The target was a TonB C-terminal domain-containing protein from Helicobacteraceae, possibly a single domain of it: MGEEEQEFLEDNLRTIGAITQRYLKYPSIAGQLGQEGINAVEFYLHPNGDISDLRLIRSVGYTLLDKNSLKTIEVAYKDYPRPKTKTKIRIKVYYKIYGR

The starting binder was an antibody Fv: VH: EVQLQESGPSLVKPSQTLSLTCSVTGDSGGDNAWSWIRKFPGNKLEYMGYIAYDGSTGYHPSLKSRISITRDTSKNQHYLQLSSVTTEDTATYYCANIDDGYWGEGTLVTVSA VL: DIVLTQSPATLSVTPGDSVSLSCRASQSVSVYLHWYQQKSHESPRLLIKYASSLESGIPSRFSGSGSGTDFTLSINSVETEDFGMYFCQQDYTDLYTFGGGTKLEIK

Co-folded model of the target and the binder:
């Protein structure tokens, strides 16, 4: 990982996480079924603001939550800050039902 | 690469159970949800429900009392059962992985006396 | 149930015309709105996902816009292979719903 990629992540990963969280919704059927946990996704973020190679790198074991994390990135990425060079992003997504 | 094929009877009598099979080939992963969708005469599409790789199901509320979606992972098949059918259930039935854009060819099922 | 209402029901055009198809949701679906084409005797084909993202292999004359409740599919310079049915579909909820469709036909 080059210096520009590392500097971008140090400066922006928290912001990327906050933007992702803003778009995150809990799938209603997953909530009704009591599904919780943590998954993780990975993608490249390009200087023009596009993403590529979006994939699940850690499954939570529930299809609805895993698909929801991927969908959230597809919705949120247009608001991400843009790097100077193509940068690999890895995001953990937390699903917890409060009051349970 | 992923191919889905519906099979089952094309004619069902009212009050009987409609039973269809979806056979999947070329599946690249086990992390899929498999759905049933039907298209009525007049081109209205209805999402009927799904079965996920974890075995969980979700059904359209209007069908919840009559629908069952099940699977046999060893055969890479999933199944639709719709009980107590009426002529209003006449439709083309599709199986799909709708999130990844894979649809079967569809099979017309006519409910008639 | 989120109801998706498509208009017009039928749109008659000559090849070369530019057209817009409307989809309205009964409540907000954010950008979780997708467009399909279905030709006679074929399965639905995904054109646009998440309101505006063109699927790989779909001609650039197709575009989508909107968010919340109001969405538009646009076709610049309709070609003869474009005639058929167009459906919108939402996956904002786990209970997916489809619009009633717009038939694009030759004038």
């Amino acid at each position: 990982m080059g210096e520009e990629e590392q500097e971008f992540l140090e400066d922006n990963l928290r912001t990327i996480g906050a933007i992702t969280q803003r778009y995150l919704k809990y799938p209603s059927i997953a909530g009704q079924l009591g599904q919780e946990g943590i998954n993780a996704v990975e993608f490249y973020l390009h200087p023009n603001g596009d993403i590529s190679d979006l994939r699940l790198i850690r499954s939570v074991g529930y299809t609805l939550l895993d698909k929801n994390s991927l969908k959230t990135i597809e919705v949120a990425y247009k608001d991400y800050p843009r790097p100077k060079t193509k940068t690999k992003i890895r995001i953990k997504v937390y699903y917890k039902i409060y009051g349970r | 690469e992923v191919q889905l094929q519906e099979s089952g009877p094309s004619l069902v009598k009212p009050s009987q159970t409609l039973s269809l099979t979806c056979s999947v080939t070329g599946d690249s992963g086990g992390d899929n949800a498999w759905s049933w969708i039907r298209k009525f005469p007049g081109n209205k599409l209805e999402y009927m429900g799904y079965i996920a790789y974890d075995g969980s199901t979700g059904y359209h509320p209007s069908l919840k009392s009559r629908i069952s979606i099940t699977r046999d992972t060893s055969k890479n098949q999933h199944y639709l059962q719709l009980s107590s059918v009426t002529t209003e259930d006449t439709a083309t039935y599709y199986c799909a992985n709708i999130d990844d854009g894979y649809w079967g060819e569809g099979t017309l099922v006519t409910v008639s006396a | 149930d989120i109801v998706l209402t498509q208009s017009p029901a039928t749109l008659s055009v000559t090849p070369g015309d530019s057209v817009s198809l409307s989809c309205r949701a009964s409540q907000s679906v954010s950008v979780y709105l997708h467009w399909y084409q279905q030709k006679s005797h074929e399965s639905p084909r995904l054109l646009i996902k998440y309101a505006s993202s063109l699927e790989s292999g779909i001609p650039s004359r197709f575009s989508g816009s909107g968010s919340g409740t109001d969405f538009t599919l646009s076709i610049n310079s309709v070609e003869t292979e474009d005639f058929g049915m167009y459906f919108c579909q939402q996956d904002y909820t786990d209970l997916y719903t489809f619009g009633g469709g717009t038939k694009l036909e030759i004038k």

The site was largely helical and rich in lysine. It included the target's Lys25 to Ile29 stretch and a longer surface from Thr63 to Lys78, where Lys67, Lys71 and Lys78 offered positive charge, and Leu64 and Val75 offered nonpolar surface. Below, binder residues are labelled VH or VL and unlabelled residues belong to the target, with numbering sequential along each chain.

All structures and binding outcomes were computed, not measured. Each candidate was built on the running best and replaced it only if predicted to bind better.

## Candidate 1: VH 100

The binder was altered by tyrosine in place of VH Asp100, and its predicted grip was greatly loosened. The aspartate had made no steady target contact, yet the variant could not be docked with confidence. Direct contacts did not explain this; the residue may have supported the shape of CDR-H3.

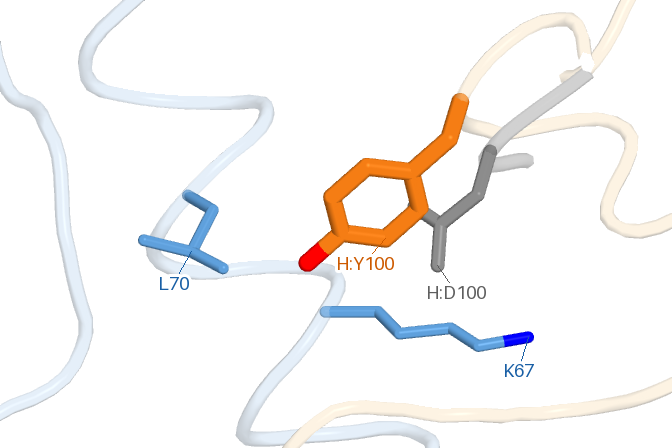
Tyrosine in place of VH Asp100 near Lys67 and Leu70, with the old side chain gray, the new one orange and target residues blue. The close-ups each come from a single predicted structure, whose polar contacts are dashed; the text counts only contacts that most of the models share.

## Candidate 2: VH 99

Tyrosine in place of VH Asp99 sharply weakened the predicted interaction. The aspartate had lain against Lys67 and formed salt bridges with Lys67 and Lys71. No reliable complex emerged with tyrosine, plausibly because a bulky, neutral ring could not balance those positive charges.

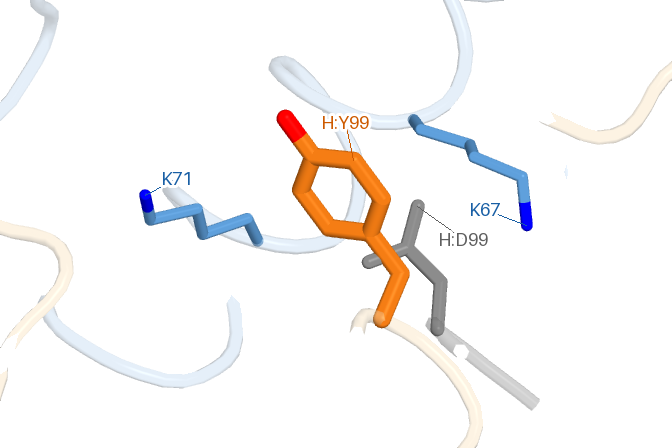
Tyrosine in place of VH Asp99, with Lys67 and Lys71.

## Candidate 3: VL 50

Benchmarked against the running best, the variant with tryptophan in place of VL Tyr50 ranked far lower for predicted binding. The tyrosine in CDR-L2 had rested on Lys71, Glu74 and Val75. The variant's placement was uncertain, and the larger ring system may not have fitted against this helix.

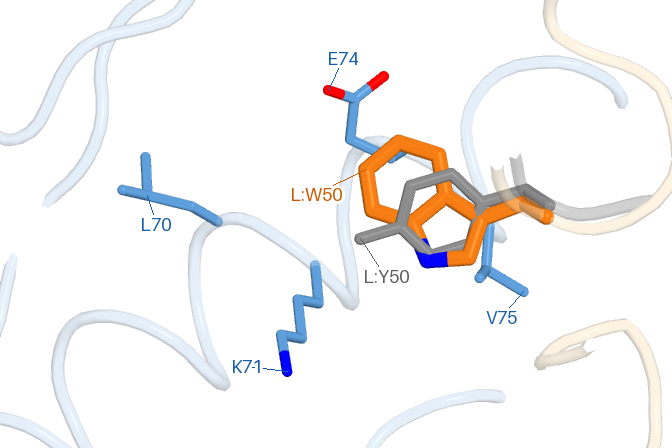
Tryptophan in place of VL Tyr50, overlaid on the earlier pose, with Leu70, Lys71, Glu74 and Val75.

## Candidate 4: VH 31 and 58

With histidine in place of VH Asp31 and phenylalanine in place of VH Gly58, the candidate was predicted to bind much less strongly than the running best. The aspartate had only grazed Thr63 and Lys67, and the glycine Ile29. No dependable pose was found, and the loss could not be assigned to either substitution.

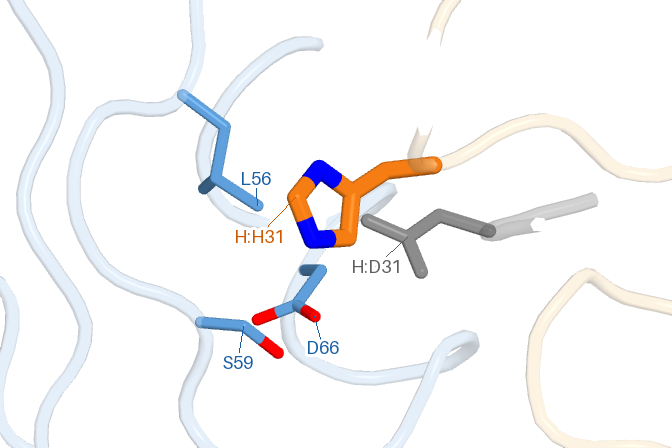
Histidine in place of VH Asp31, with Leu56, Ser59 and Asp66.

## Candidate 5: VH 52

Carrying leucine in place of VH Ala52, the binder was expected to bind far worse than the running best. The alanine in CDR-H2 had sat against Thr63. The leucine variant had no convincing pose, suggesting that there was room for a methyl group but little more.

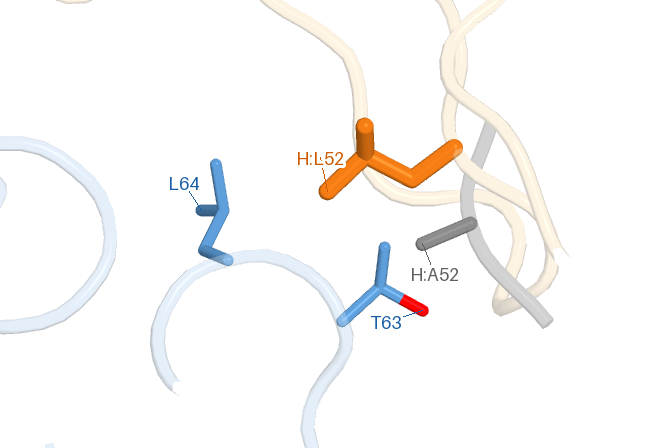
Leucine in place of VH Ala52, with Thr63 and Leu64.

## Candidate 6: VL 53

The binder was altered by threonine in place of VL Ser53, which tightened its predicted grip. The serine had merely brushed Tyr77 and Lys78, whereas the threonine hydrogen-bonded to Lys78. Threonine keeps the hydroxyl and adds a methyl branch, which may have held it facing the lysine. This candidate became the running best.

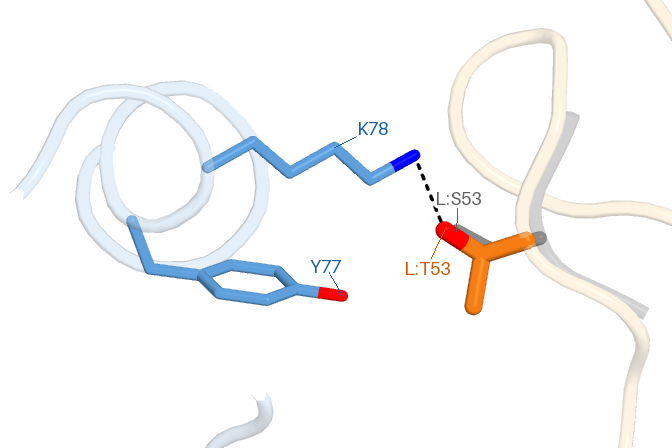
Threonine in place of VL Ser53, with Tyr77 and Lys78.

## Candidate 7: VH 32

Aspartate in place of VH Asn32 weakened the predicted interaction. Both side chains made only glancing contact with Thr63 and Lys67, so the new charge formed no salt bridge in this model. The contacts gave no clear reason for the decline.

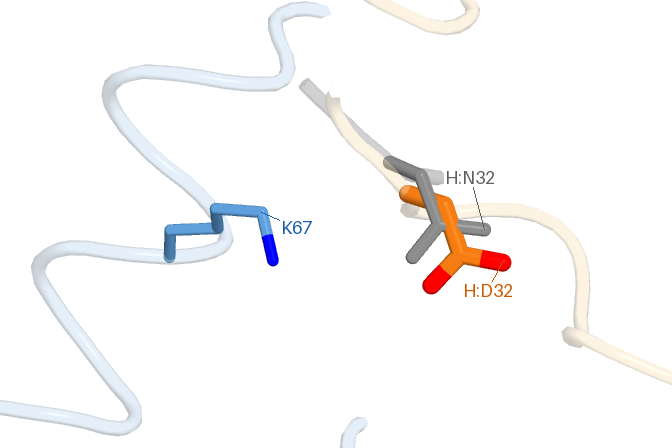
Aspartate in place of VH Asn32, with Lys67.

## Candidate 8: VL 30 and 32

Against the running best, the variant with isoleucine in place of VL Ser30 and threonine in place of VL Tyr32 ranked far lower for predicted binding. The serine had lacked a steady contact, but the tyrosine had leaned on Lys25 and Val75. The pair left the docking unresolved. Losing the ring was a plausible cause, though it was not tested alone.

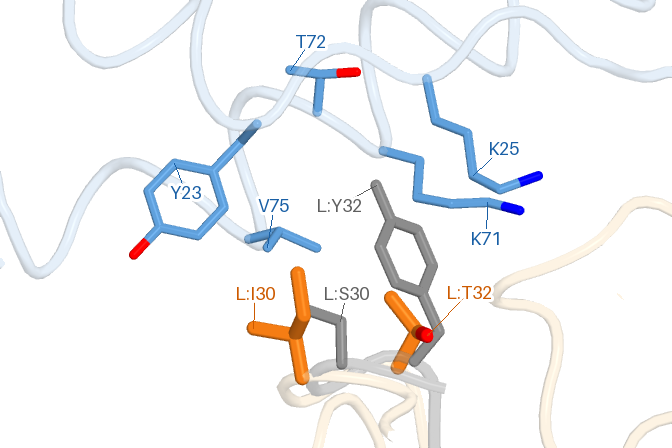
Isoleucine in place of VL Ser30 and threonine in place of VL Tyr32, with Tyr23, Lys25, Lys71, Thr72 and Val75.

## Candidate 9: VH 53

With aspartate in place of VH Tyr53, the candidate was predicted to bind more strongly than the running best. The tyrosine had hydrogen-bonded to Ser59 and Asp66 in the starting model, but in the running best it only skimmed Thr63, as did its replacement.

The gain appeared next door, where VH Asp54 now settled against Thr63 and formed a backbone hydrogen bond with it. Removing the ring may have let CDR-H2 sit closer. The substitution was carried forward.

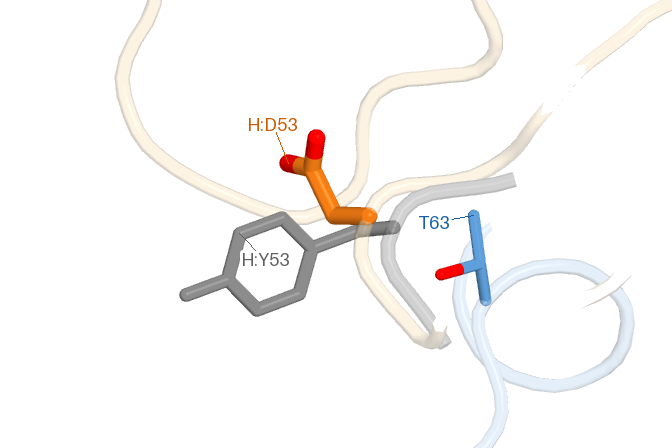
Aspartate in place of VH Tyr53, with Thr63.

## Candidate 10: VL 50 and 92

Carrying leucine in place of VL Tyr50 and tryptophan in place of VL Tyr92, the binder was expected to bind far worse than the running best. VL Tyr50 had covered Glu74 and Val75, while VL Tyr92 had lain along Lys25 and made a backbone hydrogen bond to it. No trustworthy pose remained, and either change in shape could have been responsible.

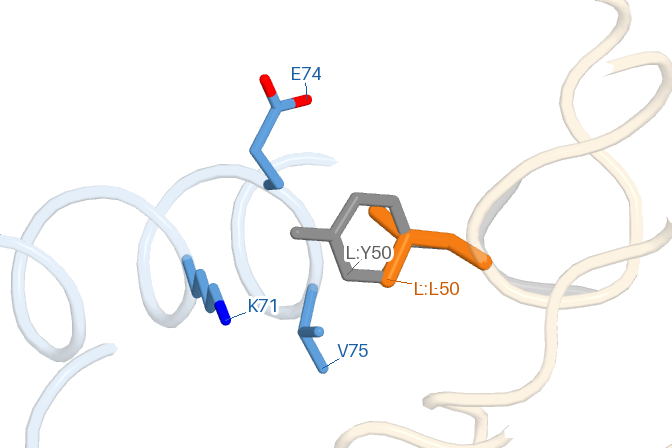
Leucine in place of VL Tyr50, overlaid on the earlier pose, with Lys71, Glu74 and Val75.

## Candidate 11: VL 91

The binder was altered by serine in place of VL Asp91, and its predicted grip slackened greatly. A salt bridge with Lys71 dwindled to a faint touch, and VL Asp94 lost its packing on Leu64. New packing of VH Ala33 on Lys67 did not make up the difference. A short, neutral hydroxyl was apparently a poor stand-in for the carboxylate.

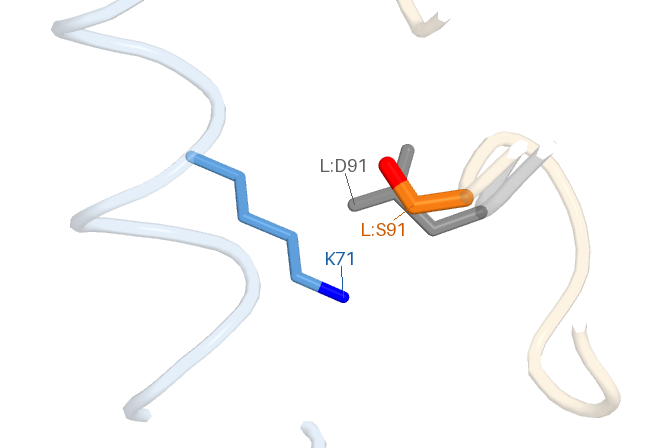
Serine in place of VL Asp91, with Lys71.

## Candidate 12: VL 92

Threonine in place of VL Tyr92 severely weakened the predicted interaction. The tyrosine's packing and backbone hydrogen bond with Lys25 gave way to a complex too uncertain to interpret. Since threonine has the same backbone groups, the ring probably mattered, perhaps as a flat surface for the lysine's hydrocarbon chain.

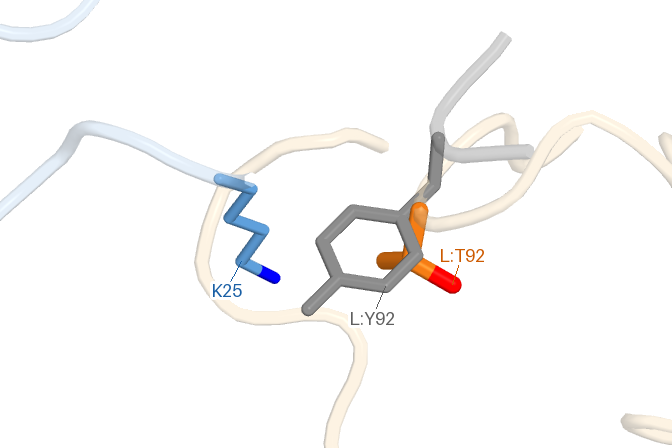
Threonine in place of VL Tyr92, with Lys25.

## Candidate 13: VL 31 and 94

Benchmarked against the running best, the variant with threonine in place of VL Val31 and serine in place of VL Asp94 ranked far lower for predicted binding. The valine's packing on Val75 faded with the more polar threonine.

The aspartate had nestled against Pro27, Ile29 and Leu64 and hydrogen-bonded to the backbone of Ser28 and Ile29, whereas serine scarcely reached Ile29 and Leu64. Both positions lost contacts, so the blame could not be divided.

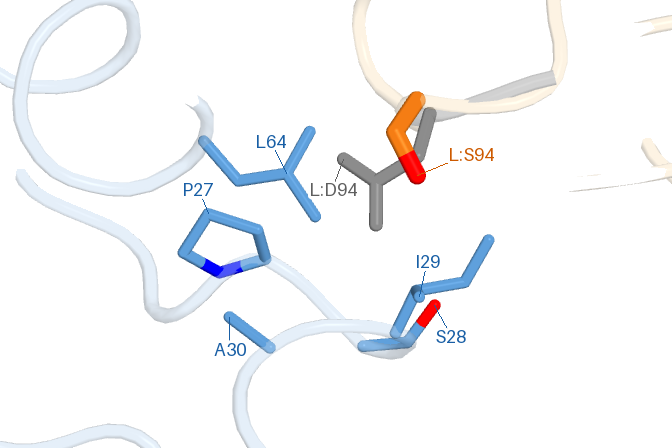
Serine in place of VL Asp94, with Pro27, Ser28, Ile29, Ala30 and Leu64.

## Candidate 14: VH 32 and VL 94

With aspartate in place of VH Asn32 and glutamate in place of VL Asp94, the candidate was predicted to bind more strongly than the running best. Where the asparagine had grazed Thr63, VH Asp32 formed a salt bridge with Lys67, and neighbouring VH Asp31 gained packing and a hydrogen bond with Thr63. VL Glu94 kept the aspartate's packing and its bonds to the target backbone.

The same VH substitution had lowered predicted binding in candidate 7, so its effect may have depended on VH Asp53, VL Glu94 or both. Neither new substitution could take sole credit, and both were carried forward.

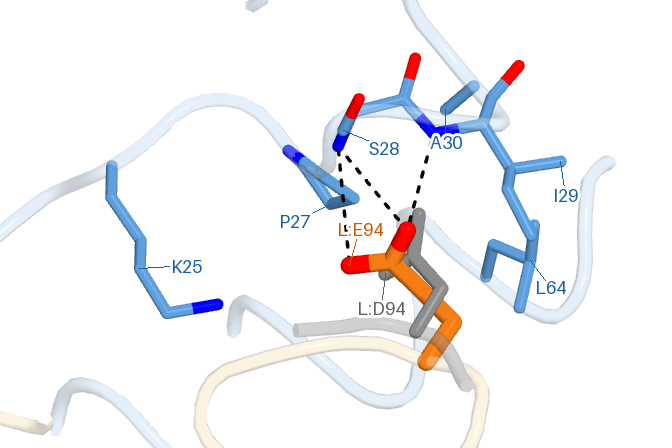
Glutamate in place of VL Asp94, with Lys25, Pro27, Ser28, Ile29, Ala30 and Leu64.

## Candidate 15: VH 32 and VL 94

Carrying phenylalanine in place of VH Asp32 and isoleucine in place of VL Glu94, the binder was expected to bind far worse than the running best. These nonpolar side chains could supply neither the salt bridge to Lys67 nor the hydrogen bonds to the backbone of Ser28 and Ile29. No credible pose was obtained, and their separate effects remained unknown.

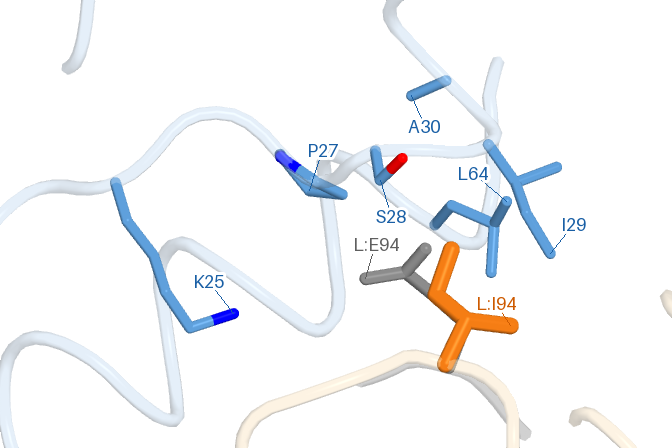
Isoleucine in place of VL Glu94, overlaid on the earlier pose, with Lys25, Pro27, Ser28, Ile29, Ala30 and Leu64.

## Candidate 16: VH 32

The binder was altered by leucine in place of VH Asp32, which loosened its predicted grip. Leucine packed against Lys67 but gave up the salt bridge. VH Asp31 also lost its hold on Thr63, although it escaped a close like-charge approach to Asp66. In this background, charge pairing seemed more useful than nonpolar contact.

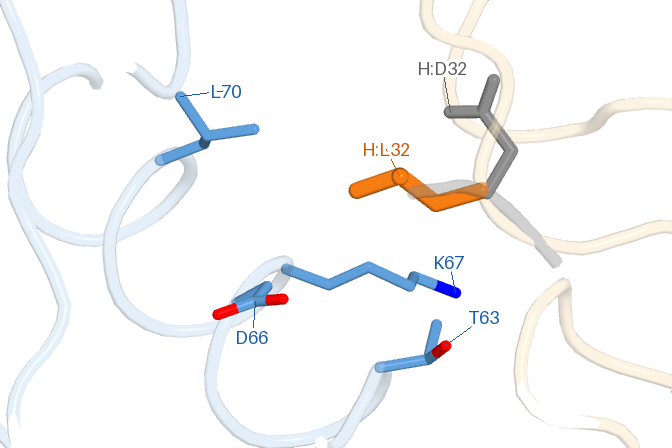
Leucine in place of VH Asp32, with Thr63, Asp66, Lys67 and Leu70.

## Candidate 17: VL 32 and 92

Glutamate in place of VL Tyr32, together with valine in place of VL Tyr92, greatly weakened the predicted interaction. Both rings had flanked Lys25, with VL Tyr32 also touching Val75. The glutamate hardly met Lys25 despite its opposite charge, and the valine made no lasting contact.

Farther away, VH Asp31 lost packing on Asp66, VH Asp99 lost packing on Lys67, and VL Glu94 lost its hydrogen bond to the Ile29 backbone. The rings may together have helped seat the whole Fv.

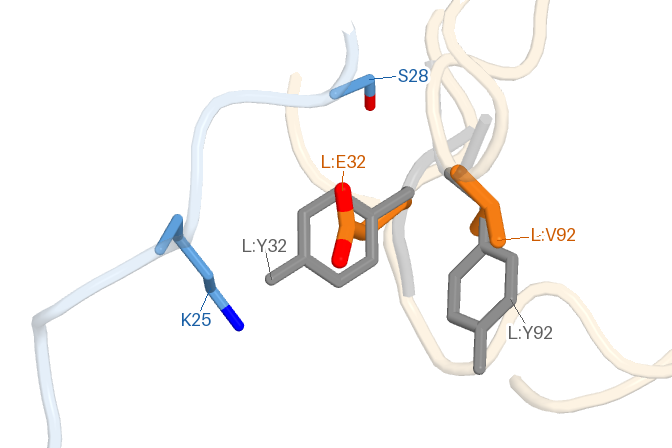
Glutamate in place of VL Tyr32 and valine in place of VL Tyr92, with the old binder overlaid on the new pose beside Lys25 and Ser28.

## Candidate 18: VH 98 and VL 94

Against the running best, the variant with alanine in place of VH Ile98 and aspartate in place of VL Glu94 ranked lower for predicted binding. Neither residue at VH 98 steadily touched the target. The aspartate kept the backbone hydrogen bonds but no longer packed on Leu64, and VL Asp91 lost packing on Lys71. Glutamate's extra reach may have helped, but aspartate had reached Leu64 in earlier designs, and an indirect effect of the alanine could not be excluded.

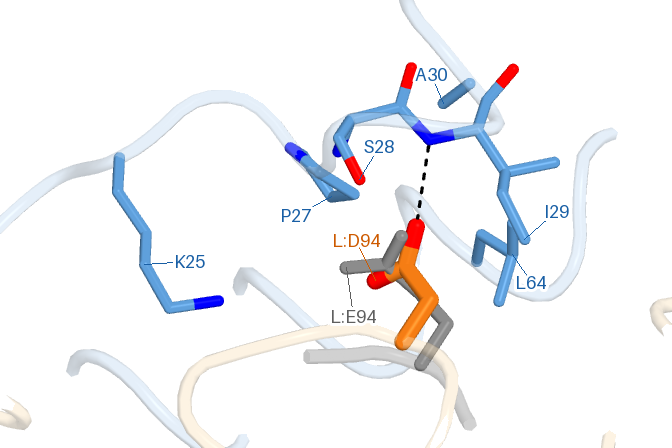
Aspartate in place of VL Glu94, with Lys25, Pro27, Ser28, Ile29, Ala30 and Leu64.

The best design overall was candidate 14, which carried VH Asp32, VH Asp53, VL Thr53 and VL Glu94. It had a confidently modelled interface and was predicted to bind far better than the starting Fv.

Its sequence was: VH: EVQLQESGPSLVKPSQTLSLTCSVTGDSGGDDAWSWIRKFPGNKLEYMGYIADDGSTGYHPSLKSRISITRDTSKNQHYLQLSSVTTEDTATYYCANIDDGYWGEGTLVTVSA VL: DIVLTQSPATLSVTPGDSVSLSCRASQSVSVYLHWYQQKSHESPRLLIKYASTLESGIPSRFSGSGSGTDFTLSINSVETEDFGMYFCQQDYTELYTFGGGTKLEIK

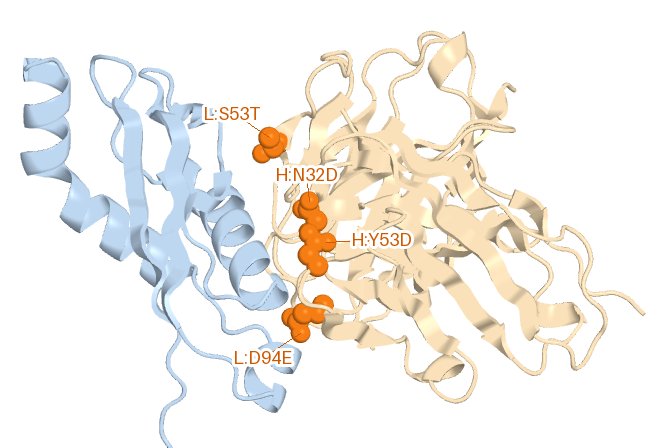
The final complex, with the target pale blue, the binder pale orange and side chains that differ from the start as orange spheres.

For this target, the predictions favored acidic side chains facing the central lysines: VH Asp99 at Lys67 and Lys71, VL Asp91 at Lys71 and, in the final background, VH Asp32 at Lys67. They also favored a carboxylate at VL 94, bonded to the backbone of Ser28 and Ile29, and threonine at VL 53 for Lys78. VL Lys49, paired with Glu74, and VL Tyr96, bonded to Lys71, contributed contacts but were never varied.

Around these polar anchors, the models preferred tyrosines at VL 32, 50 and 92, covering Lys25 and the helix near Val75, and compact residues at VH 52 and 53 near Thr63. They argued against neutralizing the anchoring acids, exchanging those tyrosines for larger or smaller side chains, and adding bulk at VH 52 or VH 100, even where the original residue seemed to touch little or nothing.